Client: What surface of the target does the binder cover?

Consultant: A mostly helical face of a DUF7344 domain-containing protein from Haladaptatus, with hydrophobic and aromatic side chains flanked by charges. Every structure and binding effect here is a computed estimate, not a measurement.

Client: The target, possibly one domain of that protein, is: MSADSEDSGKTNEPPDELSITTTLNLLTEQRRRLIIDTLQQNEPPLAVADLAKEVTIRENDTSMPEVDDDEVLRTYMSLYHNHIPRLVDAEVVEYEQERDVVGLSKHSEQVADVLSAISDSELRNEESA

The starting minibinder, our first reference, is: MERFAELYRRFLRLEEGPDSEEFWELLREVFREFLYAEEEYREAEERGEDEEEIREARRPFRLYLILVQAVAALYYRYFRGEDQ

The two are predicted to dock like this:
């Protein structure tokens, strides 16, 4: 008699890894690269508004006095409606709605590792004809 | 809160008759109130205020969070191309 329906302890889940294809697709957008980098460099969770301000500053490569409030707002909308949901779906970040904050999730380290490797490989471009 | 109710009524009017410039202006005003309420809530938690003072700061934060997200969602739905 199969009375083994008690605990569906399913330990047969796939390895806790994100596919390289998904990882690279996430990293095609500069804004998403900046989000991940910012969360790695600060103590998450971060408020989405603070993240939007930091991303705006870094995208414009300008000093703080030139940060346009309208651009911060547009960045906030883009993060909330586009980039954060995609990162949440991939379990790279987590979003806490009641506080409007974003933290790192289980795939963040592997994505950050790939991001680092991509940056390093820039210096090893080989021009072979 | 009288300010919140004013902004909420504007949202309801724009929901019925969308106008890009009025939506943007509303979104800007709501975002400003949201940022202020968020800072007040954060500061109340950091100062270790008693539970009642934290709850008083949390309430406007939650209200403006709901509103900014609702206005932003509707704006995005009507004017998605401007996000790119």
């Amino acid at each position: 008699m199969s009375a083994d329906s008690e605990d569906s302890g399913k330990t047969n889940e796939p390895p806790d890894e994100l596919s390289i294809t998904t990882t690279l697709n996430l990293l095609t957008e500069q804004r998403r690269r900046l989000i991940i980098d910012t969360l790695q460099q600060n103590e998450p969770p971060l408020a989405v508004a603070d993240l939007a301000k930091e991303v705006t500053i870094r995208e414009n490569d300008t000093s703080m006095p030139e940060v346009d409030d309208d651009e911060v707002l547009r960045t906030y909308m883009s993060l909330y409606h586009n980039h954060i949901p995609r990162l949440v779906d991939a379990e790279v970040v987590e979003y806490e709605q009641e506080r409007d904050v974003v933290g790192l999730s289980k795939h963040s380290e592997q994505v950050a590792d790939v991001l680092s490797a991509i940056s390093d490989s820039e210096l090893r471009n080989e021009e072979s004809a | 809160m009288e300010r919140f109710a004013e902004l909420y009524r504007r949202f309801l009017r724009l929901e019925e008759g969308p106008d890009s410039e009025e939506f943007w202006e509303l979104l800007r005003e709501v975002f400003r109130e949201f940022l202020y309420a968020e800072e007040e809530y954060r500061e109340a938690e950091e100062r270790g205020e008693d539970e009642e003072e934290i709850r008083e700061a949390r309430r406007p934060f939650r209200l403006y969070l709901i509103l900014v997200q609702a206005v932003a969602a509707l704006y995005y739905r009507y004017f998605r191309g401007e996000d790119q």

Binder Trp24, in helix 2, rests against target Asp70, Leu73, Arg74 and Met77. How does Trp24→Leu change affinity?

Consultant: Predicted affinity falls. Leucine keeps no steady contact, probably being too small to span that patch, and binder Leu27 and Tyr75 lose target Met77.

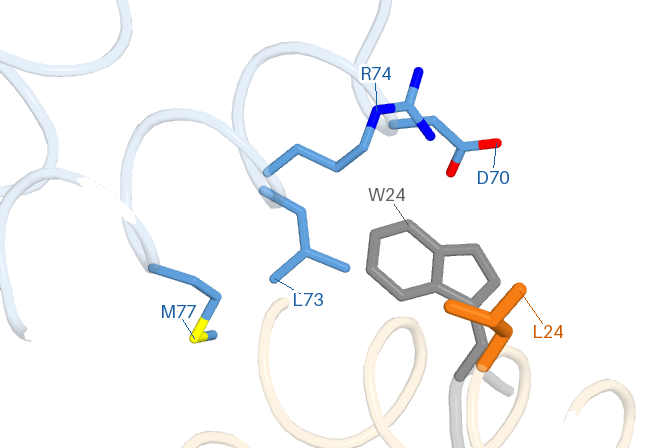
Trp24→Leu beside target Asp70, Leu73, Arg74 and Met77, with the old side chain gray, the new orange and target residues blue. Only one of the repeated predictions is pictured each time, with dashes for its possible hydrogen bonds; only those that persist from model to model count as bonds in the text.

Client: Binder Tyr41 grazes target Arg99, and Leu65, in helix 3, meets target Asp100. Do Trp24→Met, Tyr41→Trp and Leu65→Met compromise recognition?

Consultant: Yes, predicted recognition suffers badly. Trp41 packs against target Arg99 and Met65 adds Gln97, but Met24 only brushes Arg74. Losing the broad Trp24 ring plausibly contributes.

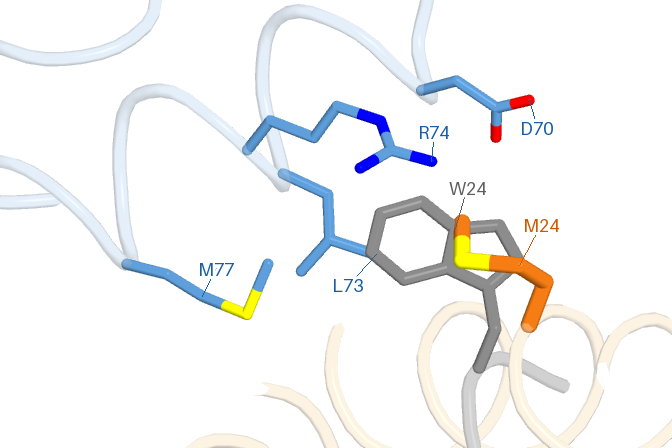
Trp24→Met near target Asp70, Leu73, Arg74 and Met77.

Client: Binder Tyr76, in helix 3, leans on target His81. Is Tyr76→Phe, with Trp24→Met and Tyr41→Trp, likely to hurt?

Consultant: Yes, it likely hurts. Phe76 adds target Met77, but Met24 again makes only glancing contact, and binder Gln69 loses its hydrogen bond to target Tyr95. No single mutation can be blamed.

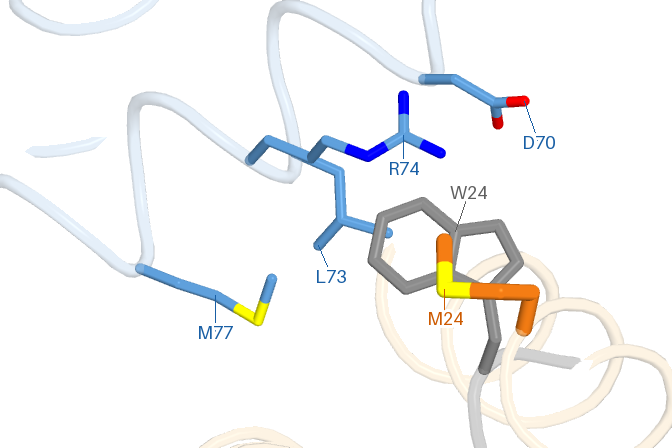
Trp24→Met in this mutant, with target Asp70, Leu73, Arg74 and Met77.

Client: Binder Leu27 touches target Leu73 and Met77, Arg62 touches Glu98, and Tyr75 touches Met77. What do Leu27→Phe, Arg62→Tyr and Tyr75→Leu do to affinity?

Consultant: Predicted affinity falls sharply, and the binder has no reliable placement. Reshaping both partners of target Met77 may spoil the fit.

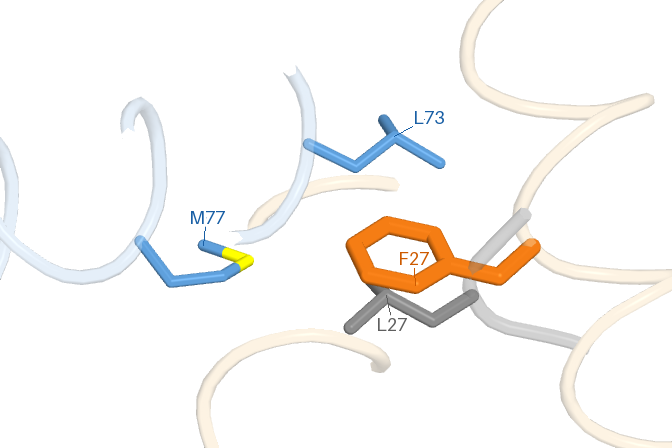
Leu27→Phe with target Leu73 and Met77.

Client: Binder Phe34 lies against target Tyr76, Phe61 lies against Arg99, and loop residue Asp83 skims Ser78. Do Phe34→Leu, Phe61→Asp and Asp83→Ala compromise recognition?

Consultant: Yes, severely in the prediction, which finds no convincing arrangement. Removing two aromatic rings from the interface is a plausible cause.

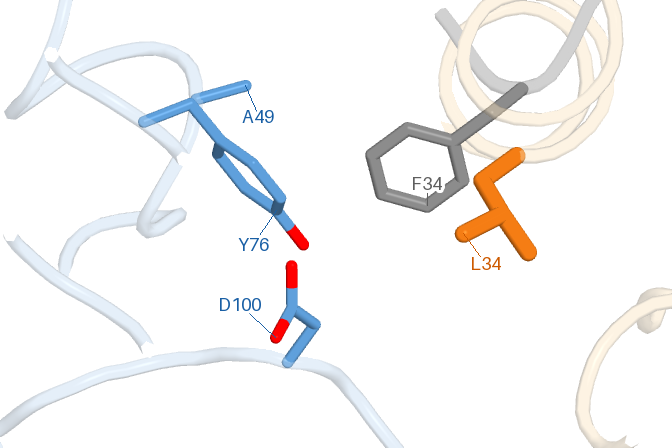
Phe34→Leu overlaid on the reference pose, with target Ala49, Tyr76 and Asp100.

Client: Binder Arg28 forms a salt bridge with target Asp70. Would Arg28→Asn hurt, alongside Phe34→Val and Leu65→Phe, by target Tyr76 and Asp100?

Consultant: Yes, it likely hurts greatly. The binder's position becomes uncertain, so contacts cannot explain the result, though valine offers much less packing surface than phenylalanine.

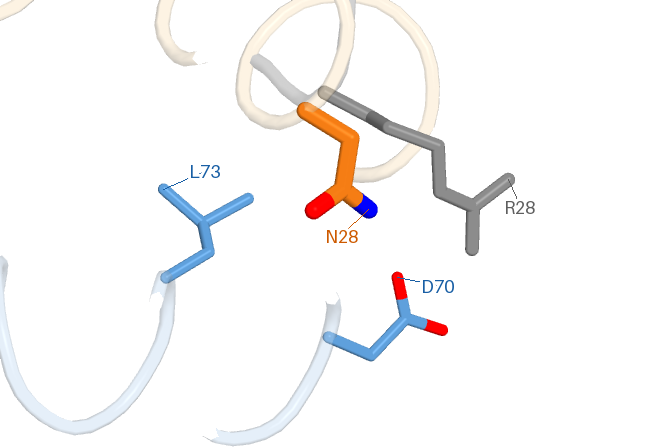
Arg28→Asn overlaid on the reference pose, with target Asp70 and Leu73.

Client: Binder Phe31 nestles against target Val72, Leu73 and Tyr76, and Glu45 pairs with Arg99. Describe the effect of Phe31→Gln, Phe34→Lys and Glu45→Trp.

Consultant: Predicted affinity drops steeply, with no trustworthy complex. Polar side chains probably suit this hydrophobic patch poorly, and tryptophan cannot form the salt bridge.

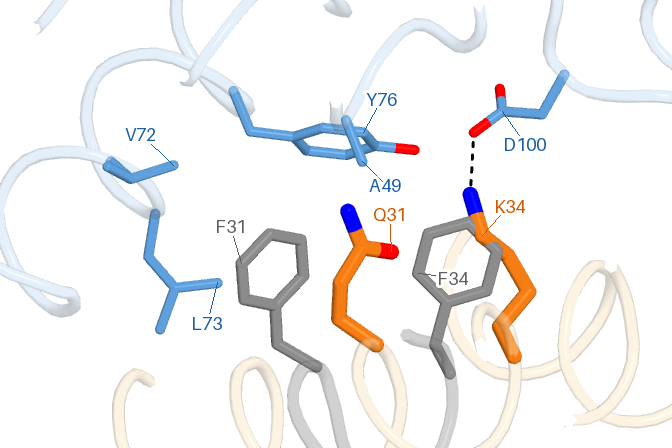
Phe31→Gln and Phe34→Lys with target Ala49, Val72, Leu73, Tyr76 and Asp100.

Client: Does Asp83→Met, at the binder residue skimming target Ser78, compromise recognition?

Consultant: No, predicted recognition is essentially unaffected. Met83 reaches target Met77, but a contact from a presumably mobile tail may be worth little. The starting design remains the reference.

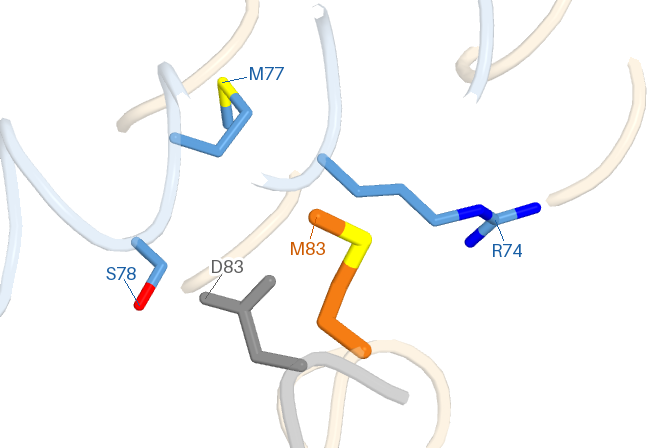
Asp83→Met with target Arg74, Met77 and Ser78.

Client: Binder Val68 hardly reaches target Tyr76, binder Tyr76 meets His81, and Gln84 has no steady partner. Are Val68→Leu, Tyr76→Phe and Gln84→Ser likely to hurt?

Consultant: No, they are predicted to help, and all three enter the reference. Leu68 packs against target Tyr76, Phe76 covers Met77 and His81, and Ser84 stays free. Fuller hydrophobic packing may explain the shared gain.

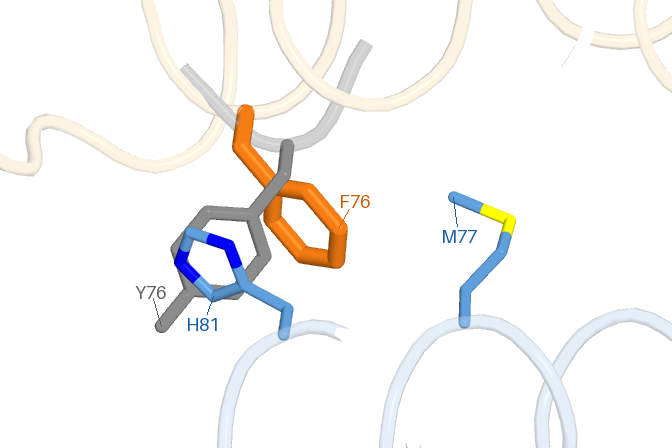
Binder Tyr76→Phe with target Met77 and His81.

Client: Binder Gln69, in helix 3, now hydrogen-bonds to target Tyr80, Tyr95 and Gln97 and packs against Tyr80. How does Gln69→Ser change affinity?

Consultant: Predicted affinity falls a long way. Serine scarcely touches target Tyr80 and makes none of those bonds, presumably because it is too short.

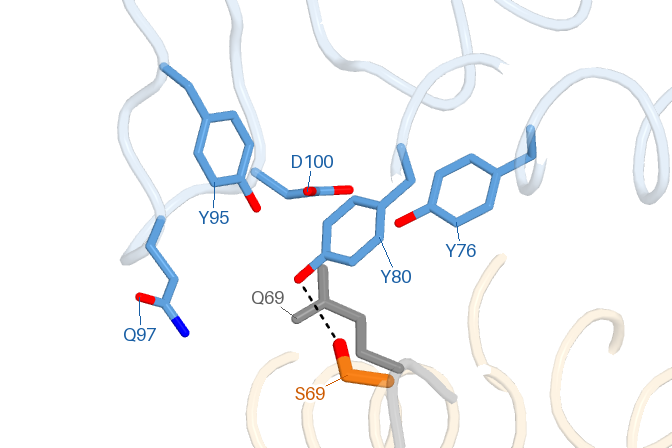
Gln69→Ser with target Tyr76, Tyr80, Tyr95, Gln97 and Asp100.

Client: Does Gln69→His, replacing that same hydrogen-bonding glutamine, compromise recognition?

Consultant: No, predicted recognition improves, and His69 joins the reference. It hydrogen-bonds to target Tyr76 and packs against Tyr80. A polar ring plausibly suits these tyrosines, supplying the reach serine lacks and a flat packing face.

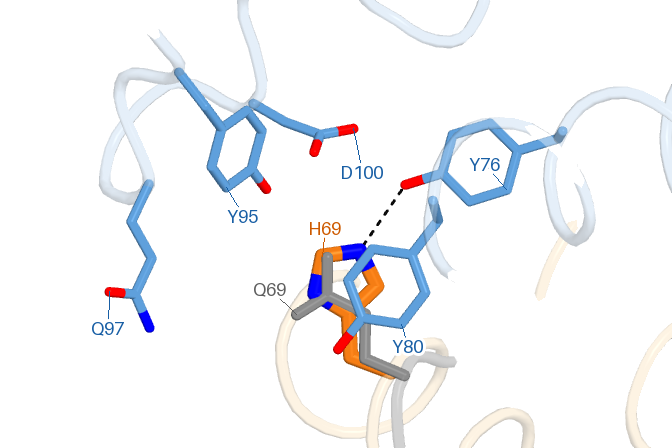
Gln69→His with target Tyr76, Tyr80, Tyr95, Gln97 and Asp100.

Client: Binder Leu65 sits against target Asp100. Is Leu65→Arg likely to hurt?

Consultant: No, the interaction probably stays the same, so Leu65 remains. Arginine packs along target Gln97, Glu98 and Asp100 and hydrogen-bonds to the Gln97 backbone, but binder Arg62 loses Glu98. The gains and losses may cancel.

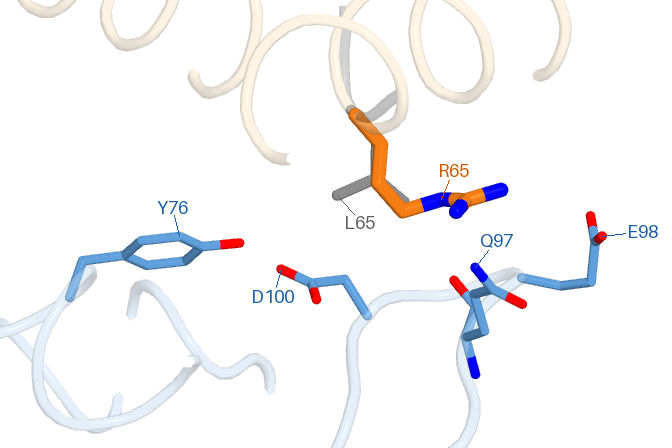
Leu65→Arg with target Tyr76, Gln97, Glu98 and Asp100.

Client: Binder Phe34 contacts target Tyr76, Tyr75 contacts Met77, and Phe76 contacts Met77 and His81. What follows from Phe34→Tyr, Tyr75→Leu and Phe76→Gln?

Consultant: Predicted affinity falls heavily. Leu75 keeps target Met77, while Tyr34 trades Tyr76 for a hydrogen bond to Asp100, and Gln76 bonds to His81 but leaves Met77. The new bonds apparently cannot repay the lost aromatic packing.

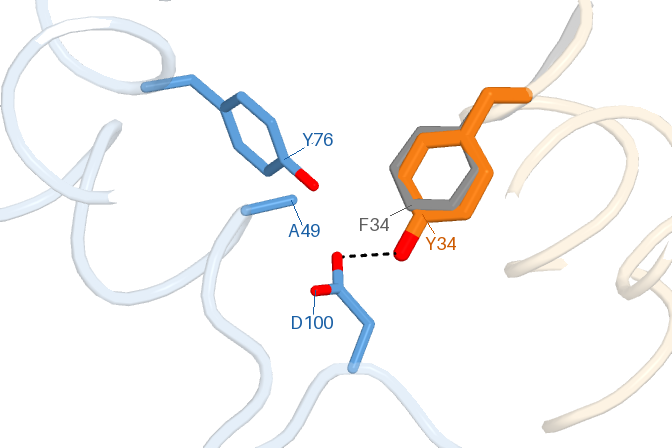
Phe34→Tyr with target Ala49, Tyr76 and Asp100.

Client: Binder Arg28 and Glu45 form salt bridges with target Asp70 and Arg99. Do Arg28→Ser and Glu45→Ala, plus Phe34→Ile by target Tyr76, compromise recognition?

Consultant: Yes, predicted recognition deteriorates drastically, leaving no dependable binding mode. Both charges and an aromatic ring go together, so their costs cannot be separated.

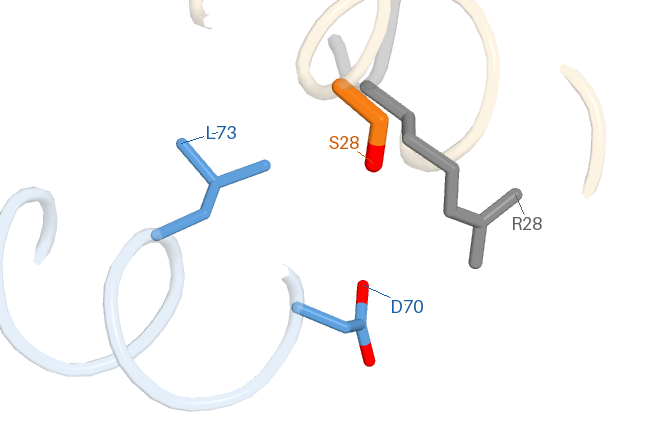
Arg28→Ser with target Asp70 and Leu73.

Client: Would Tyr75→Ala, at the binder ring resting on target Met77, hurt the interaction?

Consultant: Yes, it likely does. Alanine only brushes target Met77 and His81, and binder Phe76 also loses Met77. The tyrosine probably supports neighboring packing as well as its own.

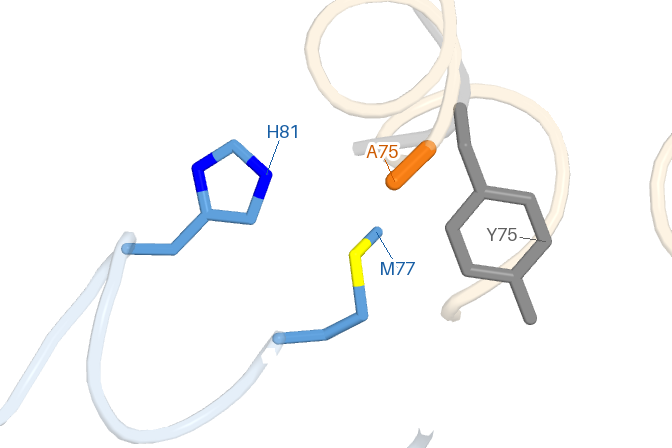
Tyr75→Ala with target Met77 and His81.

Client: Binder Phe31 covers target Val72, Leu73 and Tyr76, Glu38 grazes Ala47 and Ala49, and Phe76 meets Met77 and His81. Describe affinity after Phe31→Ser, Glu38→Met and Phe76→Gln.

Consultant: Predicted affinity plunges, and no credible docking emerges. Exchanging two phenylalanines for polar residues probably strips away too much hydrophobic contact.

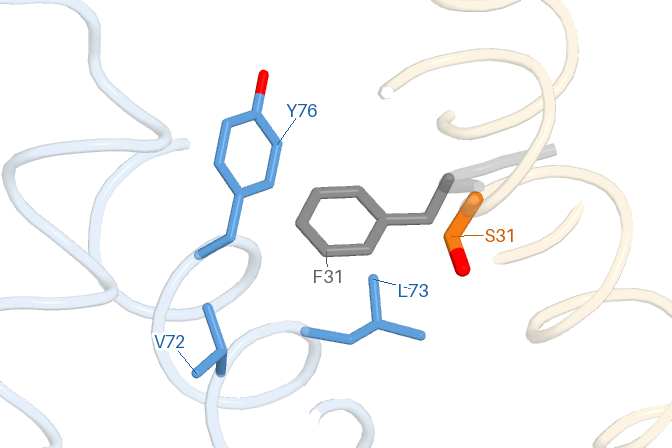
Phe31→Ser with target Val72, Leu73 and Tyr76.

Client: Binder Arg28 pairs with target Asp70, Arg62 packs against Glu98 and bonds to its backbone, and Ala72 barely reaches Met77 and Tyr80. Do Arg28→Gln, Arg62→Gln and Ala72→Ile compromise recognition?

Consultant: No, predicted recognition improves, and the reference takes all three. Gln28 hydrogen-bonds to target Asp70, Gln62 only grazes Glu98, and Ile72 packs against Tyr76, Met77 and Tyr80. Binder His69 also bonds to target Tyr80. Isoleucine plausibly fills a gap, though its contribution is not isolated.

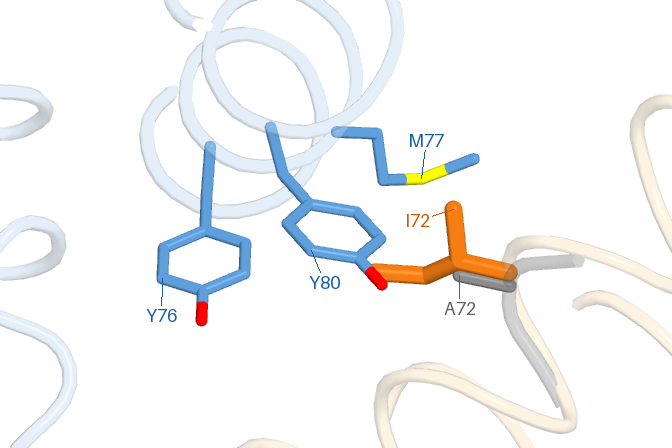
Ala72→Ile with target Tyr76, Met77 and Tyr80.

Client: Binder Phe31 spans target Val72, Leu73 and Tyr76, Glu45 pairs with Arg99, and Leu68 touches Tyr76. Are Phe31→Leu, Glu45→Asp and Leu68→Ile likely to hurt?

Consultant: Yes, they likely hurt a great deal. Leu31 retains only target Leu73, Asp45 and Ile68 lose steady contact, and binder Tyr41 loses a hydrogen bond to Arg99. Similar chemistry seems insufficient without the same reach and shape.

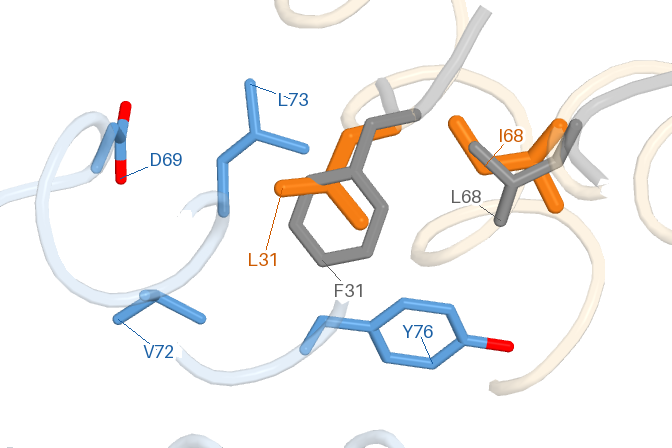
Phe31→Leu and Leu68→Ile with target Asp69, Val72, Leu73 and Tyr76.

Client: Binder Tyr64, in helix 3, has no steady target contact. How does Tyr64→Phe change affinity?

Consultant: Predicted affinity holds steady, and the reference stands. Phenylalanine also stays clear of the target, so the hydroxyl probably matters little.

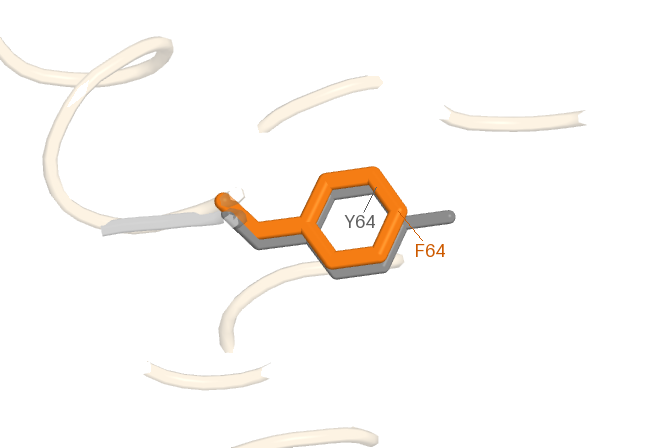
Tyr64→Phe, with no target residue near enough to draw.

Client: Which design comes out best?

Consultant: The one carrying Arg28→Gln, Arg62→Gln, Val68→Leu, Gln69→His, Ala72→Ile, Tyr76→Phe and Gln84→Ser. It is predicted to bind far better than the start, with a confidently modelled interface.

Its sequence is: MERFAELYRRFLRLEEGPDSEEFWELLQEVFREFLYAEEEYREAEERGEDEEEIREARRPFQLYLILLHAVIALYFRYFRGEDS

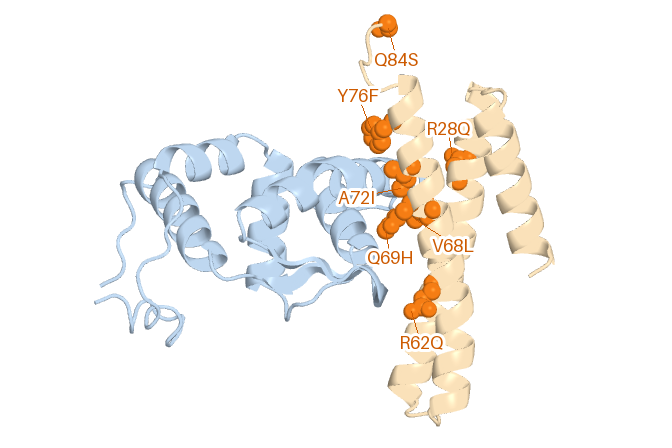
The final complex, with the target pale blue, the binder pale orange and side chains differing from the start as orange spheres.

Client: What does this target want from a binder?

Consultant: The predictions favor broad hydrophobic coverage of the target helix running from Val72 to His81. From binder helix 2, that means Trp24 over target Arg74 and Met77, Leu27 on Met77, and Phe31 and Phe34 around Tyr76. From helix 3, it means Leu68 and Ile72 against target Tyr76, Tyr75 and Phe76 around Met77, and a polar ring, His69, bonding to target Tyr76 and Tyr80.

At the charged rim, the favored design pairs binder Arg42 with target Asp50, and surrounds target Arg99 with Tyr41, Glu45 and Phe61. Neutral Gln28 can serve target Asp70, while binder positions 64 and 83 tolerate the single changes tried.

The predictions argue against shrinking binder positions 24, 69 or 75, or trading aromatic packing for polar contacts. They also caution against replacing Phe31, Phe34 or Glu45, although those only change in combination with other mutations.